Target, an XRE family transcriptional regulator from Eubacteriales (possibly one domain of it): MTEEEKRFHEKVAGRLFEMRDAAGMTQEKLAEKAGVQSNSIHRYEVADRKIGLYTAVKVADALNTTVERLIPEEYIHKTEKTDIEREAEDVFHQLSPEEQKMLLRQMKGLLAVPA

Starting design, a 94-residue minibinder: DEEEEEEESEEIELTREEFEKIAKKALKAFIRELAEGKMDEEEFKLNLRILKSTADKEPNKDGYLTVYVRKGKQPLPDRIIKKEYEKLKKEREQ

The two are predicted to dock like this:
């Protein structure tokens, strides 16, 4: 196992521990909900066992979160926004809550009208 | 999920009291190595998490914590736990 791969799993392990602790779940409860053995949760949390993708999905579901929350930020692909998308966000954030609601309704209206 | 790769490890059985004694020694070692620059903050957090996650384990039916220590290149917590366990094992054989 490469040093980078080891570090990746150590970070995933840390995120798993923090999210389980924040949820107030024991290792046994999380394991039961995710359909894994309780000792497996401990081994993931200390990076002694590499969590597989399928298991990560089940564990994330059990924690009411997403697999992305387990992945270190530096590994998450971020789609670049177009100039118009960026401008639209800037305008949207400058609007009051009432104006935001009105704008969203107008935008949904455009989706409902065939081109 | 077919097969999750895992580190080769040895199982060590400790009472909660034995683990707490070992964890105290381990924490002192982590603090010393951090202060000496031999361990950075990220390594310190990892090592501390290993102790915290082990403390969260449910005891088995005989009242022991089952602790895994890696057989290959051991991180500092595993080396300390193994060393102290070997001392306890010798005492138990008395």
């Amino acid at each position: 196992m490469t040093e980078e791969e080891k570090r990746f799993h150590e970070k995933v392990a840390g995120r798993l521990f923090e999210m389980r602790d924040a949820a107030g779940m024991t290792q046994e409860k999380l394991a039961e909900k995710a359909g894994v053995q309780s000792n497996s949760i401990h081994r993931y949390e200390v990076a002694d066992r590499k969590i597989g993708l399928y298991t990560a999905v089940k564990v994330a579901d059990a924690l009411n979160t997403t697999v992305e929350r387990l992945i270190p930020e530096e590994y998450i692909h971020k789609t670049e926004k177009t100039d118009i998308e960026r401008e639209a966000e800037d305008v949207f954030h400058q609007l009051s809550p009432e104006e935001q609601k009105m704008l969203l309704r107008q935008m949904k209206g455009l989706l409902a009208v065939p081109a | 999920d077919e097969e999750e790769e895992e580190e080769e490890s040895e199982e060590i059985e400790l009472t909660r009291e034995e683990f707490e004694k070992i964890a105290k020694k381990a924490l002192k070692a982590f603090i010393r190595e951090l202060a000496e620059g031999k361990m950075d903050e990220e390594e310190f957090k990892l090592n501390l998490r290993i102790l915290k996650s082990t403390a969260d384990k449910e005891p088995n039916k005989d009242g022991y914590l089952t602790v895994y220590v890696r057989k290959g290149k051991q991180p500092l917590p595993d080396r300390i736990i193994k060393k102290e366990y070997e001392k306890l094992k010798k005492e138990r054989e008395q």

The site was largely helical, running across the target's Glu10, Ala13, Gly14, Phe17 and Arg20, then Gln27 and Glu28, Asn39 to Val46, and Thr55. It also took in a target loop from Ala47 to Gly52. The binder met it with an acidic N-terminal segment, its second helix and the following loop, and its second strand.

Every structure and outcome here was computed, so the labels reflect predictions about the interface and not measured affinities. Each mutant was built on the running best, initially the starting design, and compared with it.

The p.Thr54Tyr variant showed far poorer predicted binding. Thr54, on the binder's second helix, had only grazed the target's His42, and with tyrosine there the complex could not be modelled with confidence. So light a contact explained little, though the position may have lacked room for an aromatic ring. The edit was dropped.

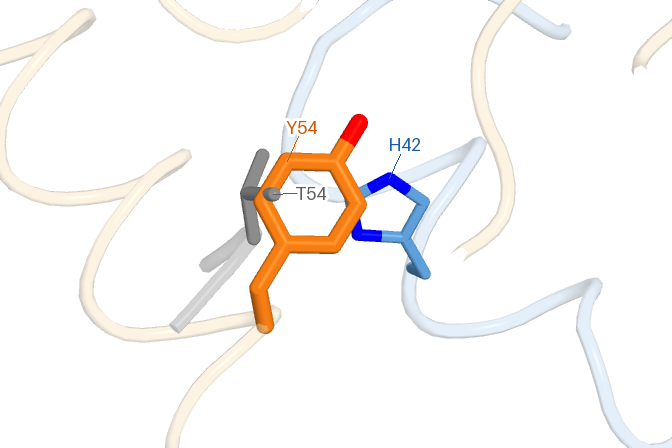
The p.Thr54Tyr edit beside the target's His42, with the old side chain in gray, the new one in orange and target residues in blue. Each close-up shows one of several predicted models, with close polar atoms joined by dashes; only those that persist from model to model count as bonds in the text.

The p.Glu6Tyr edit counted as neutral for predicted binding. In the binder's N-terminal segment, Glu6 had formed salt bridges with the target's Arg43 and Arg49. Tyrosine gave these up, still lay against target Arg49 and added contact with Asp48. Nearby, binder Glu4 lost its packing on the target's Ile51 and Gly52, and binder Glu5 lost its backbone hydrogen bond with Lys50. The ring's packing may have offset these losses, but with no net gain Glu6 was retained.

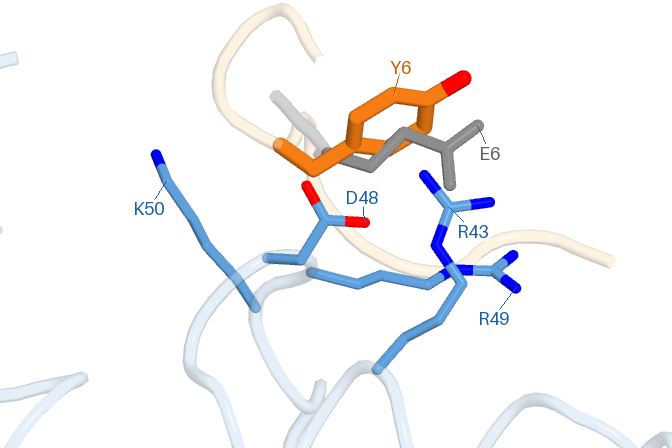
The p.Glu6Tyr edit with the target's Arg43, Asp48, Arg49 and Lys50.

With p.Arg70Glu, predicted binding weakened sharply. Arg70, on the binder's second strand, had donated a hydrogen bond to the backbone of the target's Val46, and the mutant gave no reliable pose. Glutamate cannot donate that bond, and it probably brought an unwelcome negative charge near the target's Asp48. The edit was not kept.

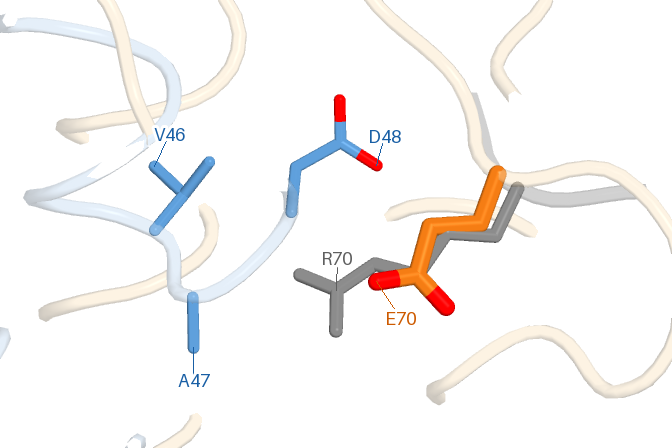
The p.Arg70Glu variant laid onto the earlier design's pose, with the target's Val46, Ala47 and Asp48.

The p.Glu4Lys mutant showed poorer predicted binding. Near the binder's N-terminus, Glu4 had hydrogen-bonded to the target's Tyr44, Thr55 and Gly52 backbone while nestling against Tyr44, Arg49, Ile51 and Gly52. Lysine made no lasting contact. Binder Glu5 also lost its backbone bond and packing with target Lys50, and binder Glu6 lost its salt bridge to Arg43, although binder Tyr68 gained contact with His42. The carboxylate seemed to pin this segment to the target, and it stayed.

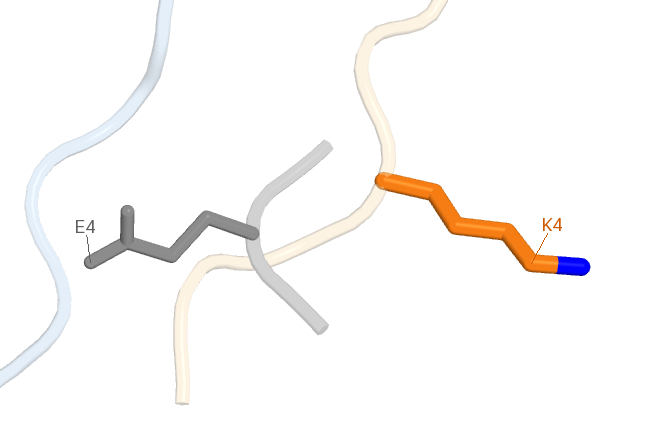
The p.Glu4Lys edit, with the old binder laid onto the new pose and no target residue close enough to be drawn.

The p.Tyr68Ser edit amounted to a large downgrade in predicted binding. From the binder's second strand, Tyr68 had rested against the target's Asn39 and Arg43 and hydrogen-bonded to Asn39. No trustworthy complex emerged with serine. It kept a hydroxyl, but presumably lacked both the reach to place it and the ring surface to cover those residues. Tyr68 remained.

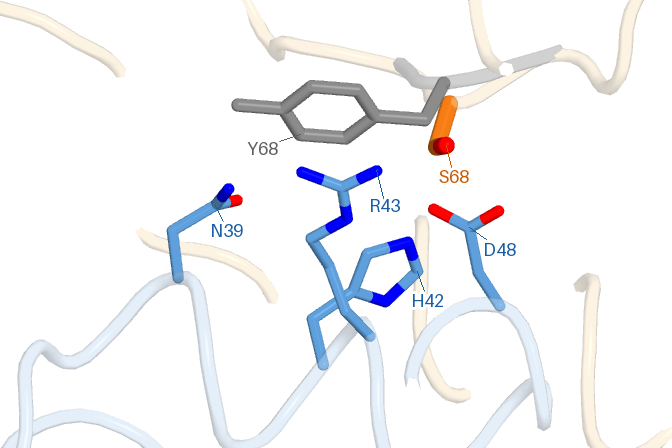
The p.Tyr68Ser variant laid onto the earlier design's pose, with the target's Asn39, His42, Arg43 and Asp48.

With p.Asp56Ile, modelled binding fell steeply. Asp56, on the binder's second helix, had made a salt bridge with the target's Arg20 and leaned against Gln27. The isoleucine mutant could not be placed confidently on the target, perhaps because a hydrocarbon side chain offered nothing to the arginine's charge. It was set aside.

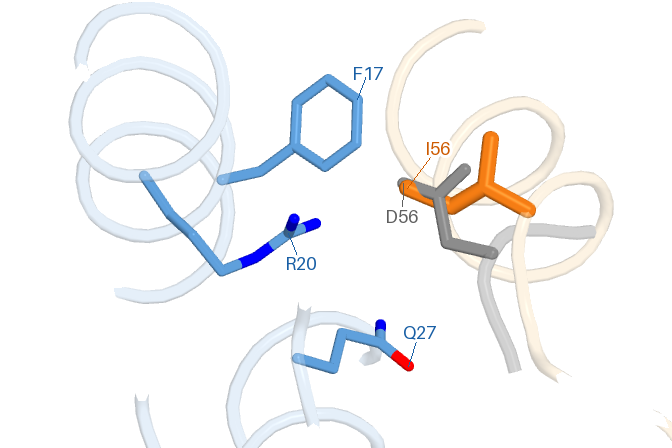
The p.Asp56Ile edit with the target's Phe17, Arg20 and Gln27.

The p.Asp56Thr variant showed much poorer predicted binding. Threonine was polar and closer to aspartate in size, yet it too left the pose uncertain. Together, the two mutants suggested that the binder needed the negative charge facing target Arg20. Both replacements were also beta-branched, which tends to disfavor a helix, so the causes could not be separated. The starting design was still the running best.

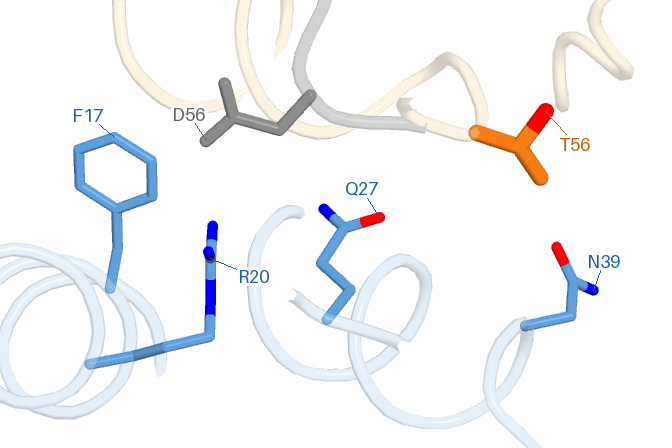
The p.Asp56Thr variant laid onto the earlier design's pose, with the target's Phe17, Arg20, Gln27 and Asn39.

The p.Leu46Phe edit was an upgrade to predicted binding. Leu46, on the binder's second helix, had touched only the target's Glu10, whereas phenylalanine also reached Val46 and Ala47. Binder Arg49 meanwhile lost its hydrogen bonds to the backbones of the target's Glu10 and Glu45, along with its contact with Ala13. The wider nonpolar coverage may have outweighed that cost. This mutant became the running best.

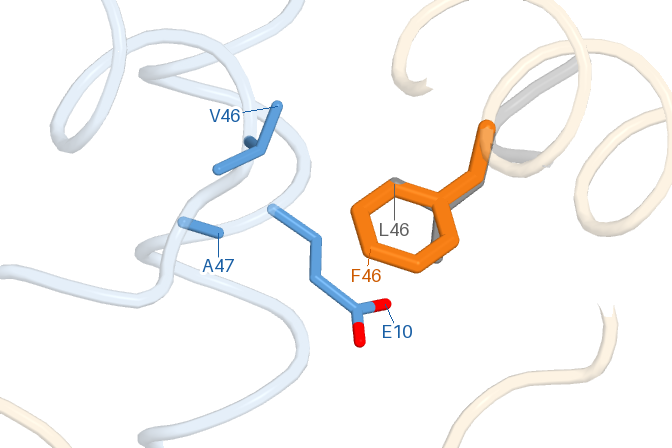
The p.Leu46Phe edit with the target's Glu10, Val46 and Ala47.

With p.Phe46Arg, predicted binding improved. Arginine gave up the ring's contacts with the target's Val46 and Ala47 and packed only against Glu10, so nonpolar coverage could not be the whole story at this position. One helical turn away, binder Arg49 gained a salt bridge with target Glu10 and recovered its Ala13 contact and its bond to the Glu45 backbone. Arg46 formed no salt bridge of its own. It may have helped by letting its neighbor settle and by adding positive charge near an acidic residue. The design with Arg46 was carried forward as the running best.

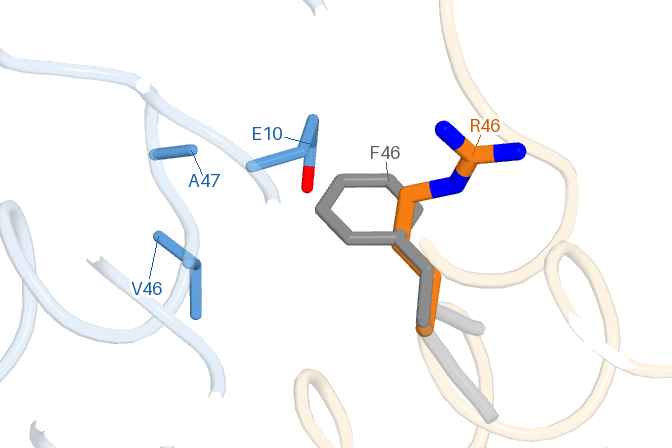
The p.Phe46Arg edit with the target's Glu10, Val46 and Ala47.

The p.Arg49Asn mutant showed far poorer predicted binding. Arg49, on the binder's second helix, had lain across the target's Ala13, Gly14 and Phe17 while engaging Glu10 and the Glu45 backbone. Asparagine kept only Phe17 and found a hydrogen bond to target Glu18. Binder Lys45 gained a salt bridge to that same glutamate, and the N-terminal region shifted its contacts, with binder Glu6 and Glu7 losing some to target Arg43. A short amide apparently could not replace a long stem with a charged tip, and the edit was discarded.

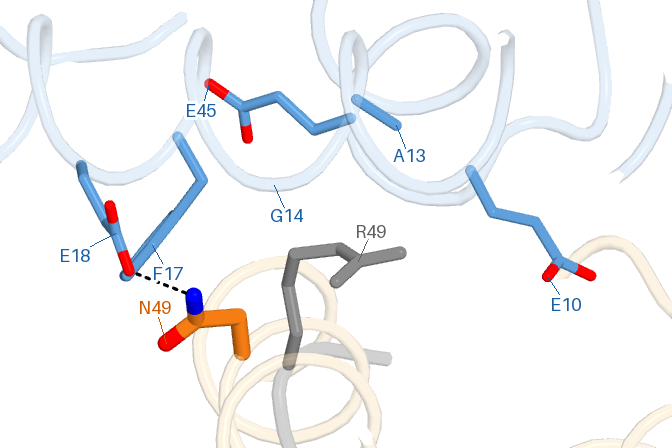
The p.Arg49Asn edit with the target's Glu10, Ala13, Gly14, Phe17, Glu18 and Glu45.

The p.Asp40Thr edit proved neutral for predicted binding. Neither residue at this binder loop position kept up any contact with the target, which fitted the outcome. Binder Ser53 lost its packing against target Phe17 at no evident cost. The running best was unchanged.

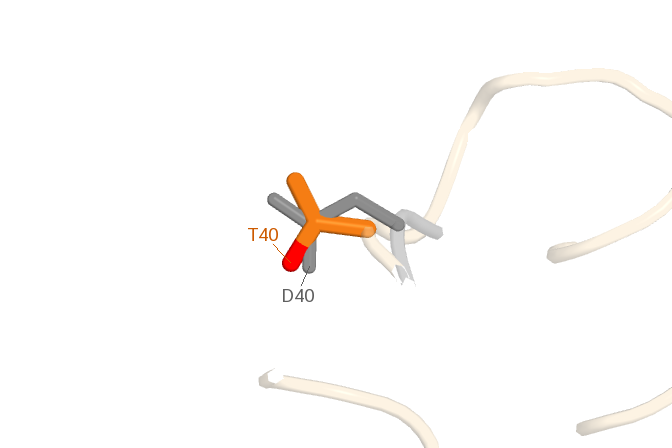
The p.Asp40Thr edit, with no target residue close enough to be drawn.

With p.Glu42Tyr, predicted binding held steady. Glu42, on the binder's second helix, had no persistent partner on the target, and tyrosine merely brushed its Arg7, Glu10 and Lys11. Elsewhere, binder Glu6 stopped packing against target Arg43. Such glancing contact at the rim probably buried too little surface to matter, and the edit was not adopted.

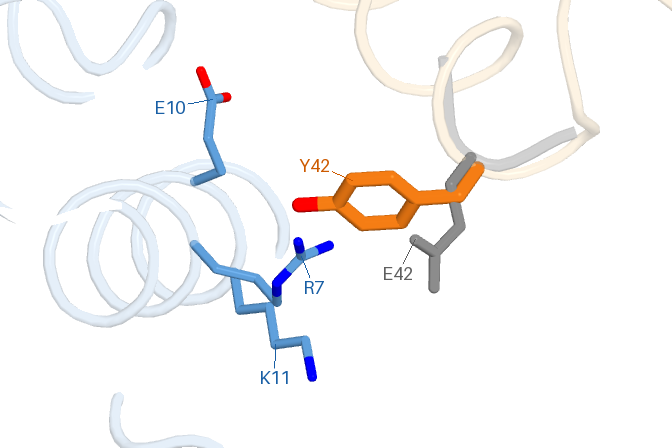
The p.Glu42Tyr edit with the target's Arg7, Glu10 and Lys11.

The p.Arg70Lys variant showed poorer predicted binding. In the running best, binder Arg70 bonded to the target's Val46 backbone and lay against Asp48, but lysine only skimmed Val46, Ala47 and Asp48. Binder Glu7 and Ser9 lost their hydrogen bonds to target Arg43, with Ser9 turning to Asp48 instead. Lysine cost less than glutamate had, suggesting that positive charge helped but that arginine's reach and flat hydrogen-bonding head mattered too. Arg70 stayed.

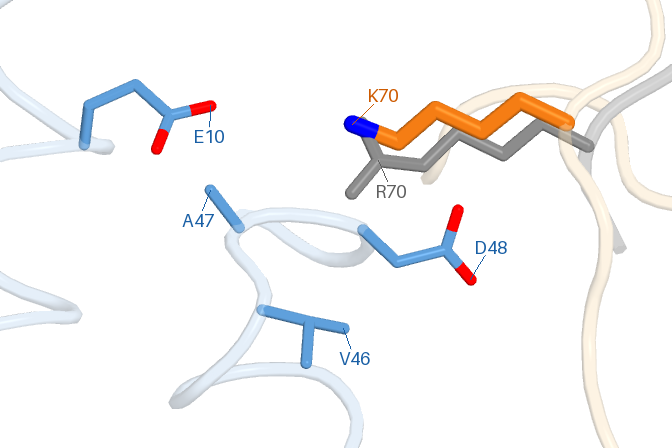
The p.Arg70Lys edit with the target's Glu10, Val46, Ala47 and Asp48.

The p.Glu58Met edit was a downgrade to predicted binding. In the loop after the binder's second helix, Glu58 had packed against the target's Glu28 despite their like charges. Methionine removed that repulsion but scarcely reached Glu28, and binder Glu7 came close to the similarly charged target Asp48. Either change might have contributed, though the contacts gave no clear explanation. Glu58 was retained.

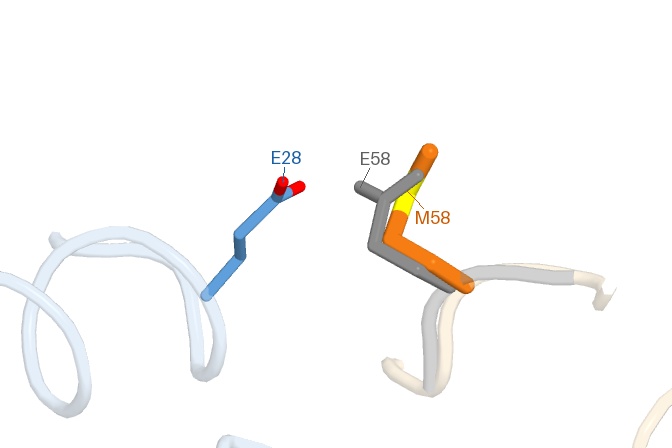
The p.Glu58Met edit with the target's Glu28.

With p.Lys73Asn, modelled binding stayed about the same. Lys73, in a binder loop, had made no stable contact, and asparagine came only fleetingly against the target's Lys6. The position appeared peripheral, and the edit was not carried forward.

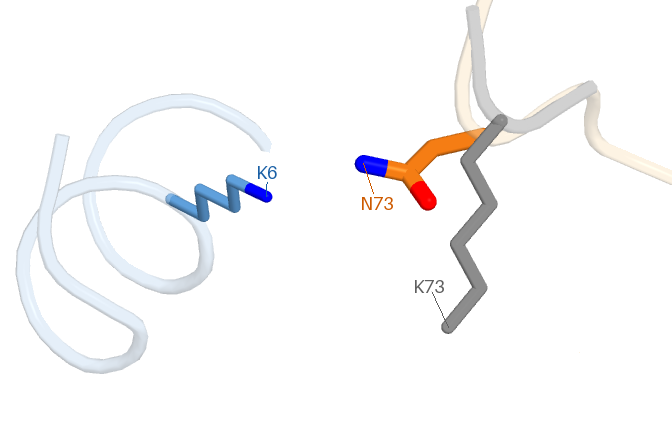
The p.Lys73Asn edit with the target's Lys6.

The p.Ser9Tyr mutant showed much poorer predicted binding. In the running best, Ser9 on the binder's first strand hydrogen-bonded to the target's Arg43. Tyrosine traded that bond for packing against the same arginine. One lost bond seemed a thin explanation for so large a drop, and the ring may also have crowded the interface. Serine was kept.

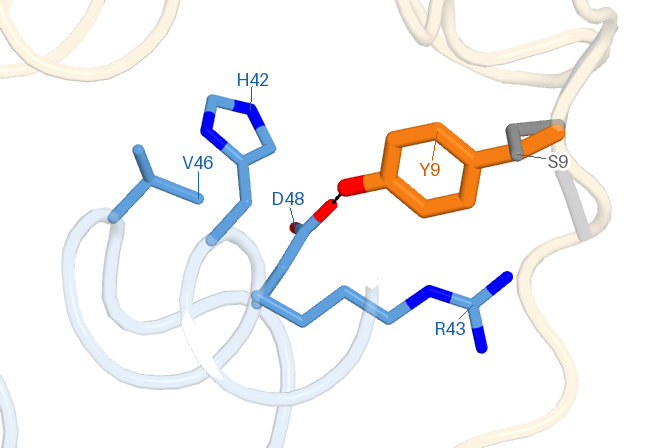
The p.Ser9Tyr edit, with the old binder laid onto the new pose, showing the target's His42, Arg43, Val46 and Asp48.

The p.Ser53Leu edit came out as a severe downgrade to predicted binding. Ser53, on the binder's second helix, had sat against the target's Phe17 and hydrogen-bonded to Gln27, His42 and Glu45, with its backbone also bonding to Gln27 and His42. Leucine yielded no dependable pose. Its side chain could make none of those bonds and was probably too large for this polar recess. The running best stood.

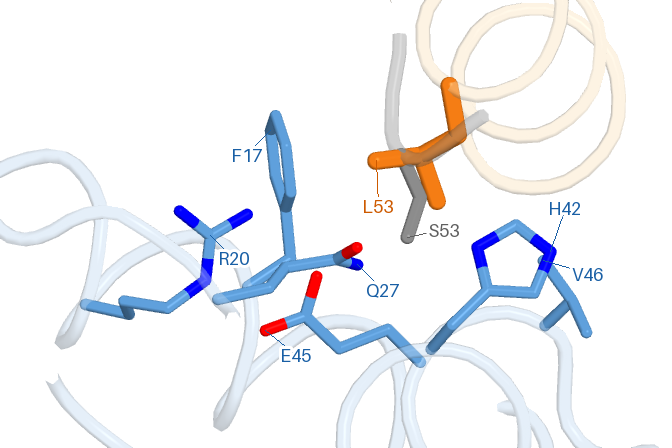
The p.Ser53Leu edit with the target's Phe17, Arg20, Gln27, His42, Glu45 and Val46.

With p.Lys57Tyr, predicted binding weakened greatly. Lys57, just past the binder's second helix, had hydrogen-bonded to the target's Asn39 and lain along His42. Tyrosine packed against both and its backbone bonded to Gln27, but the Asn39 bond disappeared. Binder Glu6 and Arg70 lost their packing on target Arg43 and Asp48 respectively, while binder Ser9 gained a bond to Asp48. A rigid ring seemed a poor substitute for the flexible, charged donor, and the edit was dropped.

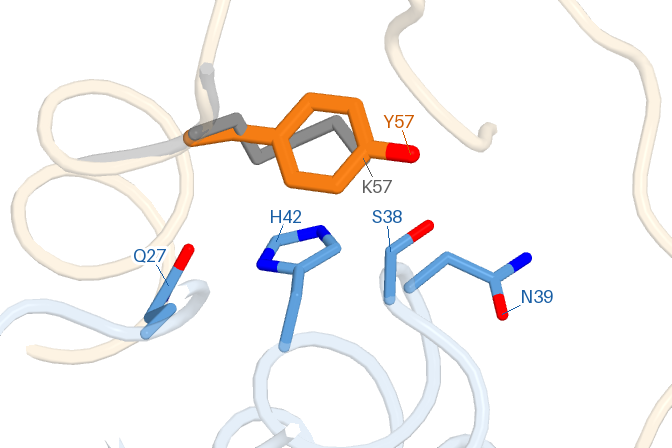
The p.Lys57Tyr edit with the target's Gln27, Ser38, Asn39 and His42.

The p.Ser9Arg variant showed poorer predicted binding. Arginine replaced the binder's hydrogen bond to target Arg43 with close contact between two positive side chains. Binder Glu4 also lost its hold on the target's Tyr44 and Ile51, although binder Glu3 gained a bond to Thr55. Despite the charge conflict, arginine cost less than tyrosine had, so the shared problem was more plausibly added bulk and the missing serine bond. The edit was not kept.

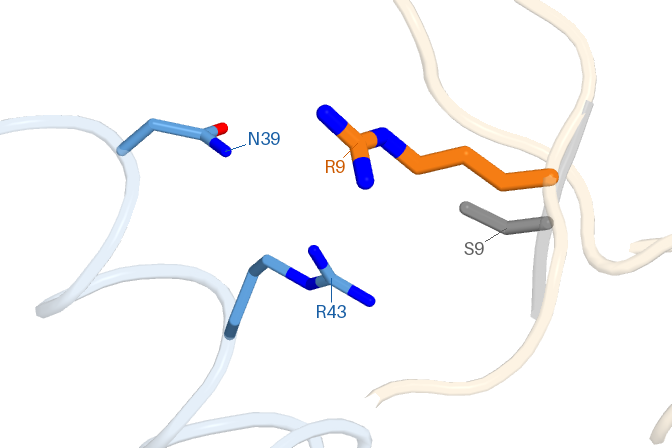
The p.Ser9Arg edit with the target's Asn39 and Arg43.

The best design overall differed from the start only by p.Leu46Arg, reached by way of phenylalanine. Its predicted binding was far better than the starting design's, and its interface was modelled with confidence.

Final design: DEEEEEEESEEIELTREEFEKIAKKALKAFIRELAEGKMDEEEFKRNLRILKSTADKEPNKDGYLTVYVRKGKQPLPDRIIKKEYEKLKKEREQ

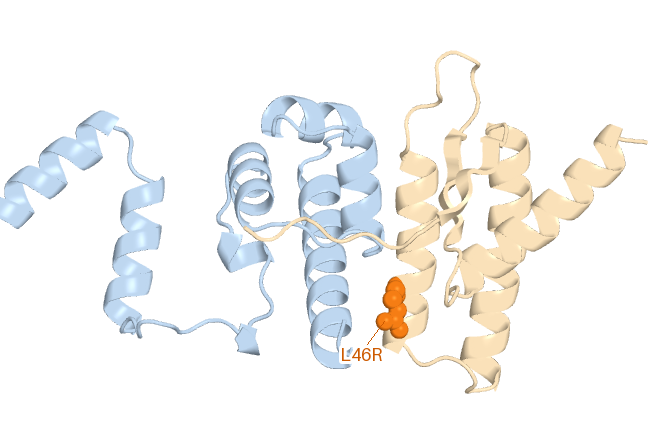
The whole final complex, with the target in pale blue, the binder in pale orange and the side chain that differs from the start as orange spheres.

Overall, the predictions favored a binder that matched this target's charges and hydrogen-bonding groups with side chains of suitable length. On the binder's second helix, they favored arginine at 46 beside target Glu10, arginine at 49 stretching from Glu10 across to Phe17, a small hydroxyl at 53 among Gln27, His42 and Glu45, and aspartate at 56 facing Arg20. Binder Lys57 and Tyr68 were preferred against the target's Asn39, and arginine at 70 against its Val46 backbone. Toward the N-terminus, binder Glu4 suited the target's Tyr44 and Thr55, and Ser9 suited Arg43.

The predictions argued against bulky residues at binder positions 9, 53 and 54, a ring at 57, shorter side chains at 49, 68 and 70, charge reversal at 4 and 70, and removing the acid at 56 or even at 58, where it sat near a like charge. Binder positions 6, 40, 42 and 73 each tolerated the one substitution tried, with no predicted gain.